# Sequence changes in a minibinder against a Skermanella aerolata protein

The target is a restriction endonuclease domain-containing protein from Skermanella aerolata.

Target sequence: MNQELRVSKRGNTMIDYRRRHVPGPDRLREFLADPPEGLELQGGHLVPLRPLSAYRSRMIARIGGLLSRHLLRTGEPLRLGLSVHASPYGEDSCLVVDLAVTTDPDWYHPAHPRPVLAIEIMSGEPEEDGLAIGRRLLRTGSLKEIVVLHADLPLAMVWRTKTRRAMVGGPADHPDFVTGPMRLDSIGLNLDIGAIYRNERTGALA

Starting binder sequence: MKRRRRKIPFRVIVDGEAVPVTVIFVFNDETIAGVLVVSEDTEAGRRALEIMARYLESLGIKVLRKEVLEDGEEVEEEE

A model of the two together, with the target as the first chain:
Amino acid sequence: MNQELRVSKRGNTMIDYRRRHVPGPDRLREFLADPPEGLELQGGHLVPLRPLSAYRSRMIARIGGLLSRHLLRTGEPLRLGLSVHASPYGEDSCLVVDLAVTTDPDWYHPAHPRPVLAIEIMSGEPEEDGLAIGRRLLRTGSLKEIVVLHADLPLAMVWRTKTRRAMVGGPADHPDFVTGPMRLDSIGLNLDIGAIYRNERTGALA
Amino acid sequence: MKRRRRKIPFRVIVDGEAVPVTVIFVFNDETIAGVLVVSEDTEAGRRALEIMARYLESLGIKVLRKEVLEDGEEVEEEE
């Protein structure tokens, strides 16, 4: 029953926000049964996905290639998904991530991929807050590792559910900021954050 | 009209070493007036401080002051 589901449009015209909020647990079930194109569910609200610029598209492709090659090499039963739903959380939320890796055999169902790794690329829009992006994803119960890549700077924000920080002071909702070599512990991949941004820096202007 | 401050400790990974960087958000009512960015007085600390400051500036946040302090001493806001 998606009777009050609304799609907000962006542009130079007025956006109608008056029916964006859909309260209650039935909204999540309705969302999962027939997820609307280009939207995710945040706290009962349908929220447009961040724009897919040429820059973000190239970054997704580059990272997707790195992940795919690694997963094939390891032979682990891991699956890569692009622009897929993360596991729903609470009774009112289900986010879409740029890249995810899952072991879940139900990953063919668009609403229940249960990723262990999510990677989001910031769009660079005004007021976009990379820390908020990562914090929302932390609420997804399946994720062991979250990477939010800065739109312009060769910089990643990395959250881990079982990091040393979490052991010392409990779950930390603040990431490590990484600019160079790192390991994606969830899938055993070494990568260099700076190398992801190579070639893109020569043409990345606001 | 009070200027509230919130102190948040972050970690910046520099050459494989986790370097603490404290960001002090200074608020003007409900908006961020600016930040103070504080790290340790080491080469890695200065690099970590610049990385954090560049990130904050990329968000349009005014970096009021960058400081290197021993043992995470708190800095006061300057006008």

All structures and outcomes here are computed predictions, not measurements.

## Step 1. Positions 8 and 59

The starting binder, the first template, receives two changes: isoleucine 8 to methionine and leucine 59 to phenylalanine. Ile8, in the first strand, rests against target His174, while Leu59, in the helix, grazes target Glu128. The modelled interface deteriorates, and the template is kept. The variant has no reliable placement, and either change could be responsible.

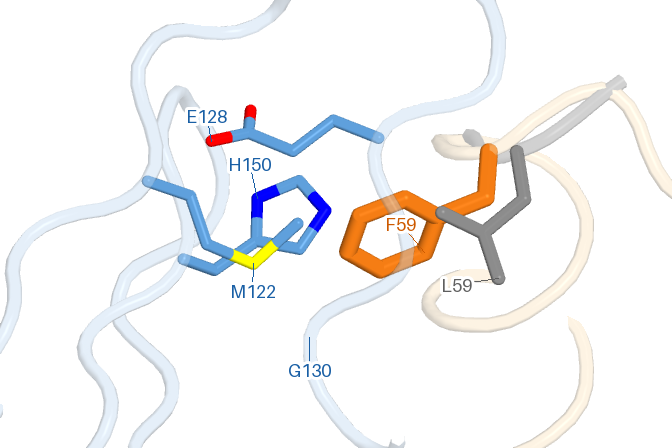
Leucine 59 to phenylalanine, overlaid on the template pose, with the old side chain gray, the new one orange and target Met122, Glu128, Gly130 and His150 blue. The close-ups each come from a single predicted structure, whose polar contacts are dashed; some don't hold up in repeat predictions, and the text doesn't count them.

## Step 2. Positions 10 and 40

This step pairs phenylalanine 10 to tyrosine with glutamate 40 to lysine. Phe10, in the first strand, contacts target Leu131, His174, Pro175 and Phe177; the loop residue Glu40 has no lasting target contact. The modelled interface improves greatly, and both changes enter the template.

Tyr10 lies against target His174 and Phe177, while Lys40 finds no consistent partner. Binder Ile13 gains a backbone hydrogen bond with target Thr179, and binder Ile51 meets target Leu155. Tyrosine may suit a partly exposed site by adding polarity to an aromatic ring, but its effect cannot be separated from the charge reversal.

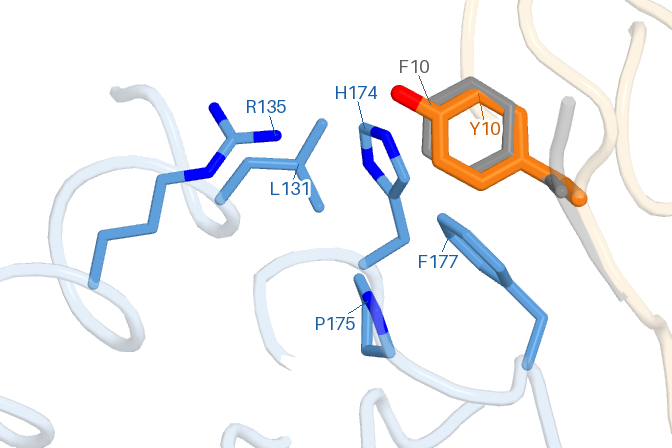
Phenylalanine 10 to tyrosine, with target Leu131, Arg135, His174, Pro175 and Phe177.

## Step 3. Positions 10 and 13

The changes are tyrosine 10 to phenylalanine and isoleucine 13 to leucine. Tyr10 touches target His174 and Phe177; Ile13 touches target Asp176 and Val178 and pairs its backbone with Phe177 and Thr179. The modelled interface deteriorates sharply, so neither change is kept. No dependable pose emerges. Leucine favors strands less than isoleucine does and may loosen the pairing, although losing the tyrosine hydroxyl could also matter.

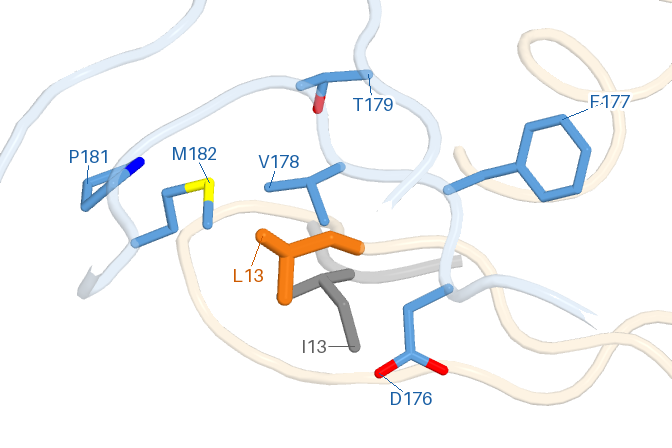
Isoleucine 13 to leucine, overlaid on the template pose near target Asp176, Phe177, Val178 and Thr179.

## Step 4. Position 26

Valine 26 to aspartate alters a second-strand residue with no regular target contact. A large deterioration of the modelled interface follows, and valine stays. Asp26 does not engage the target either, but binder Ile13 loses its backbone bond with target Thr179. A charged residue poorly suited to strands may disturb the binder's own fold.

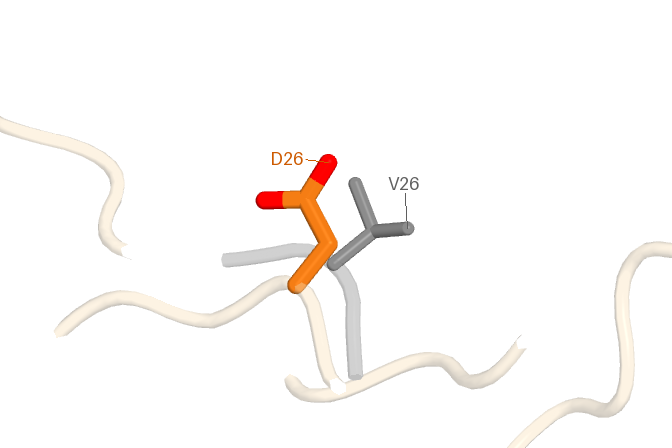
Valine 26 to aspartate, with no target residue near enough to draw.

## Step 5. Positions 12 and 52

Valine 12 to methionine accompanies methionine 52 to leucine. Both original residues press on target Phe177, from the strand and helix respectively. The modelled interface deteriorates greatly, and the pair is dropped. Both replacements still reach Phe177, while binder Arg11 loses its packing against target Asp176 and its proximity to target Arg165. These small differences do not readily explain so large an effect.

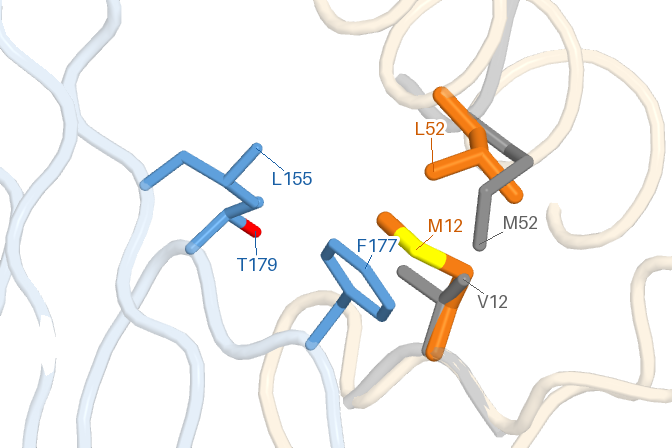
Valine 12 to methionine and methionine 52 to leucine, with target Leu155, Phe177 and Thr179.

## Step 6. Position 54

Arginine 54 to isoleucine replaces a helix residue that leans on target Leu153. The result is a severe deterioration of the modelled interface, leaving the template as it is. The binder's placement becomes uncertain. Although Leu153 is hydrophobic, a short branched side chain may lack the reach of arginine's flexible stem.

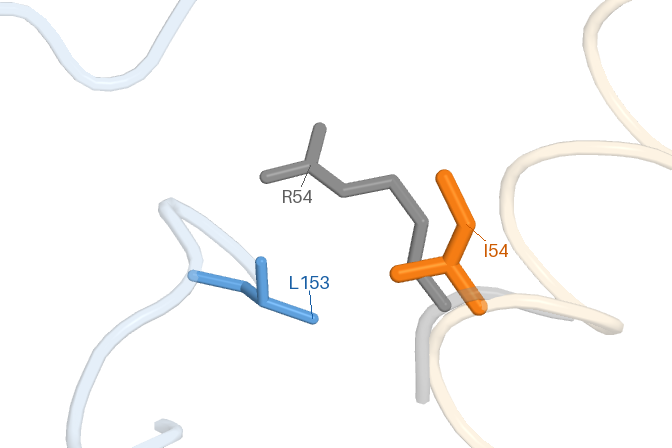
Arginine 54 to isoleucine, beside target Leu153.

## Step 7. Position 58

Serine 58 to aspartate changes the helix residue that hydrogen-bonds to target His150. The modelled interface deteriorates steeply, and serine is retained. No trustworthy contacts can be assigned. Aspartate is larger, charged and normally unable to donate a hydrogen bond, any of which might spoil the fit.

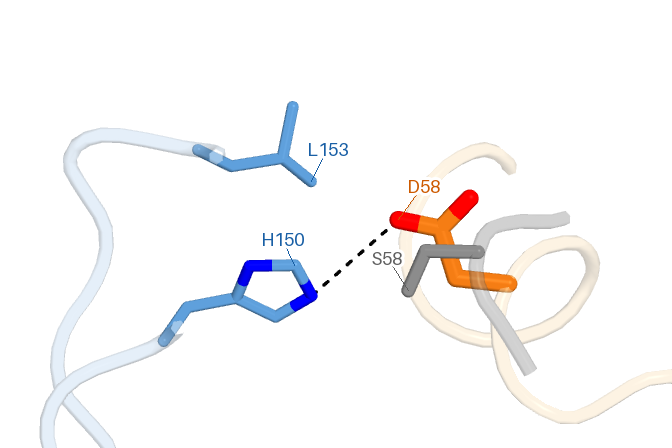
Serine 58 to aspartate, with target His150 and Leu153.

## Step 8. Position 55

The change is tyrosine 55 to asparagine. From the helix, Tyr55 nestles among target His150, Leu155, Met157 and Phe177. Here the modelled interface deteriorates greatly, and the change is discarded. The model cannot place the variant with confidence, probably because a small polar amide leaves this largely hydrophobic patch unfilled.

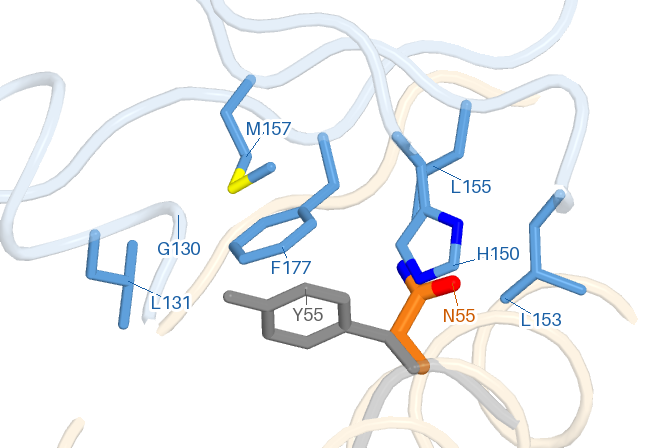
Tyrosine 55 to asparagine, overlaid on the template pose among target His150, Leu155, Met157 and Phe177.

## Step 9. Position 10

Tyrosine 10 to arginine replaces the ring lying against target His174 and Phe177. The modelled interface deteriorates by a wide margin, so Tyr10 remains. The variant's pose is unresolved. A flexible, charged side chain is plausibly a poor substitute for a flat surface against these target rings.

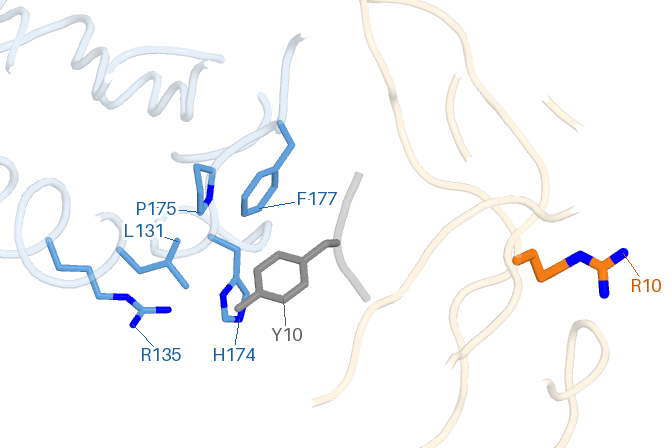
Tyrosine 10 to arginine, overlaid on the template pose near target Arg135, His174 and Phe177.

## Step 10. Position 11

Arginine 11 to asparagine falls in the first strand. Arg11 lies along target Asp176 and forms a salt bridge with it, bonds to the backbone of target Phe177, and sits near the like-charged target Arg165. The modelled interface deteriorates heavily, and the template stands. No reliable arrangement is found. Losing the salt bridge likely outweighs any relief from charge repulsion.

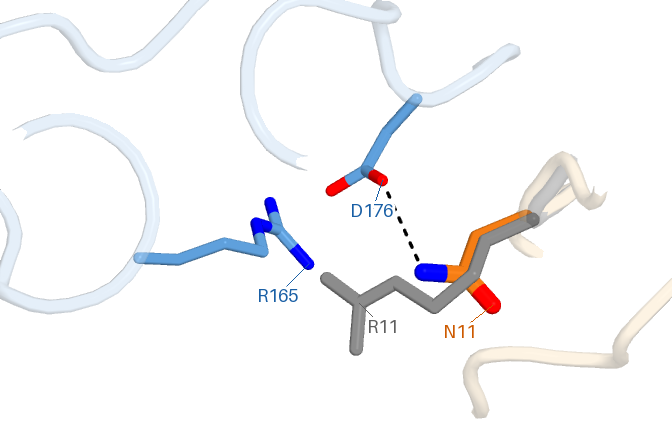
Arginine 11 to asparagine, with target Arg165 and Asp176.

## Step 11. Position 55

Tyrosine 55 to isoleucine puts an aliphatic side chain where the ring meets target His150, Leu155, Met157 and Phe177. With it the modelled interface deteriorates sharply, and the change is set aside. The binder has no well-defined position. Hydrophobicity alone appears insufficient, perhaps because isoleucine lacks the ring's length and flat face.

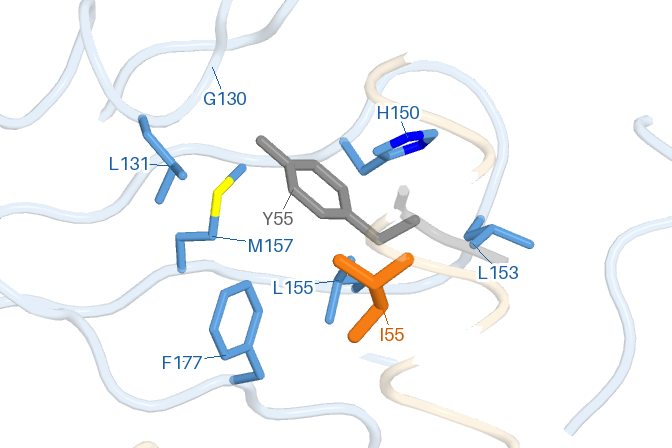
Tyrosine 55 to isoleucine, among target His150, Leu155, Met157 and Phe177.

## Step 12. Position 58

Serine 58 to asparagine exchanges the hydrogen-bond partner of target His150 for a neutral amide. The modelled interface deteriorates greatly, and Ser58 stays. Asn58 only brushes His150, without the hydrogen bond. Together with step 7, this suggests that size and bonding geometry matter here beyond charge alone.

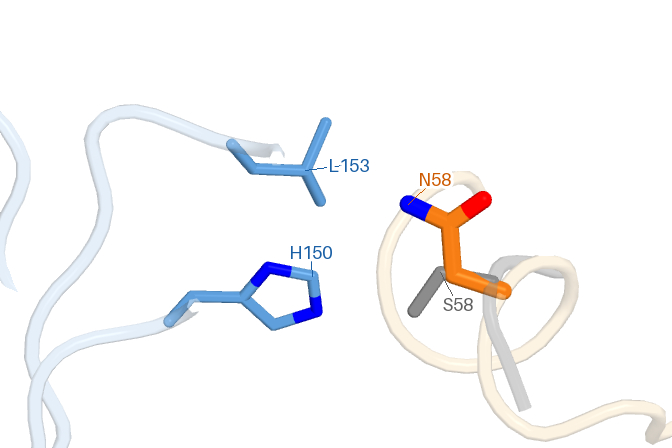
Serine 58 to asparagine, with target His150 and Leu153.

## Step 13. Positions 11 and 59

Arginine 11 to glutamate is combined with leucine 59 to asparagine. Arg11 forms the salt bridge with target Asp176, and Leu59 skims the target loop at Glu127, Glu128 and Asp129. The modelled interface shows a large deterioration, and neither change is adopted. The pose is uncertain. Repulsion between binder Glu11 and target Asp176 is plausible, though Asn59 may contribute.

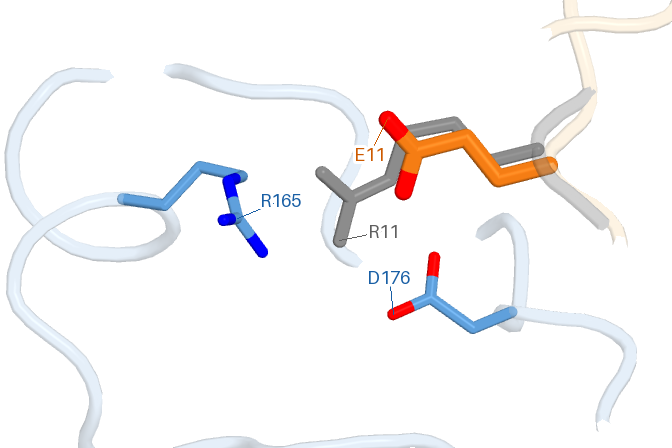
Arginine 11 to glutamate, overlaid on the template pose beside target Arg165 and Asp176.

## Step 14. Position 55

Tyrosine 55 to glutamate introduces an acid at the site facing target His150, Leu155, Met157 and Phe177. The modelled interface deteriorates severely, and the template is unchanged. No credible placement results. Burying a carboxylate among mostly nonpolar residues is probably costly, as is losing the ring.

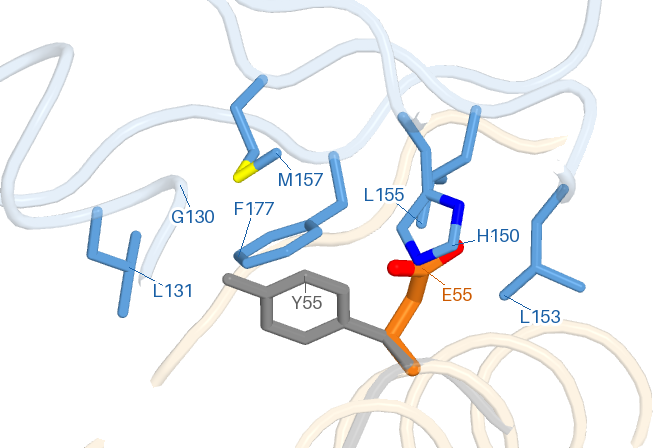
Tyrosine 55 to glutamate, overlaid on the template pose among target His150, Leu155, Met157 and Phe177.

## Step 15. Position 55

Tyrosine 55 to phenylalanine removes the hydroxyl from the ring touching target His150, Leu155, Met157 and Phe177. The modelled interface improves, and Phe55 joins the template. It keeps those contacts and adds target Leu131, while the backbone of binder Ile13 gains further hydrogen bonding to target Thr179. Taken together, the variants at this position suggest that the patch prefers a nonpolar aromatic ring.

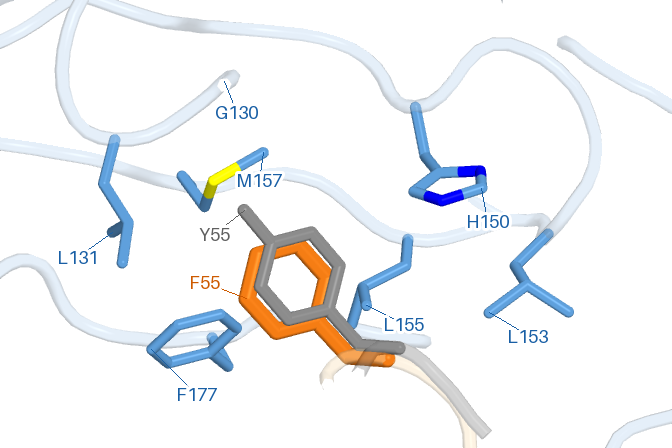
Tyrosine 55 to phenylalanine, with target Leu131, His150, Leu155, Met157 and Phe177.

## Step 16. Position 23

Valine 23 to isoleucine enlarges a second-strand residue with no regular target contact. An improvement in the modelled interface follows, and the change is kept.

Ile23 also stays out of the interface. Elsewhere, binder Val14 meets target Thr179, binder Asp15 pairs with that residue's backbone, and binder Leu59 settles against target Asp129. Binder Ile13 gives up its contact with target Asp176 and the bonding added in step 15, and binder Tyr10 loses an apparently intermittent contact with target Pro175. The benefit is presumably indirect, perhaps through packing within the binder.

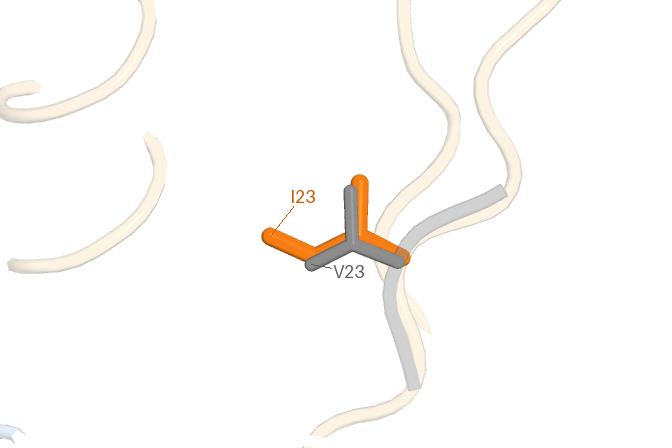
Valine 23 to isoleucine, with no target residue near enough to draw.

## The resulting design and what the predictions favor

The best design carries Tyr10, Ile23, Lys40 and Phe55, and its modelled interface is confidently placed and greatly improved over the start.

Final binder sequence: MKRRRRKIPYRVIVDGEAVPVTIIFVFNDETIAGVLVVSKDTEAGRRALEIMARFLESLGIKVLRKEVLEDGEEVEEEE

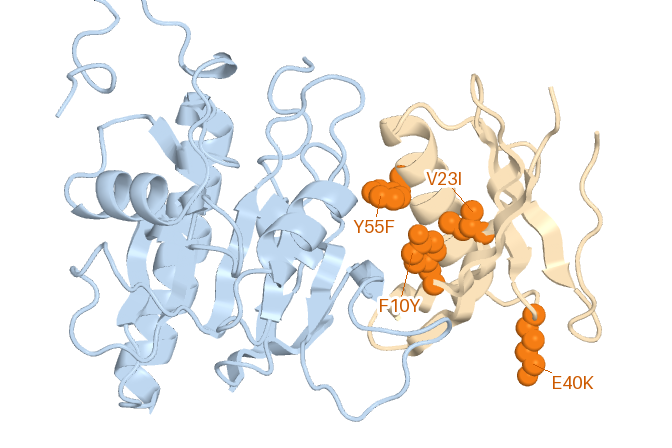
The final complex, with the target pale blue, the binder pale orange and the changed side chains as orange spheres.

The predictions favor a binder that grips target Phe177 with both a strand and a helix. On the strand side, the backbones of binder Arg11, Ile13 and the adjoining Asp15 pair with target Phe177 and Thr179. The preferred side chains are an aromatic at position 10 beside target His174 and an arginine at 11 opposite target Asp176. Binder Ile8, Val12, Ile13 and Met52 add hydrophobic packing, although none is tested alone.

On the helix, the predictions favor phenylalanine at 55 for the patch around target Leu155, Met157 and Phe177, a small hydroxyl at 58 for target His150, and arginine's long side chain at 54 against target Leu153. They disfavor non-aromatic residues at 55, aspartate or asparagine at 58, arginine at 10, and loss of the positive charge at 11. Behind the interface, they favor keeping positions 23 and 26 hydrophobic and suited to a strand.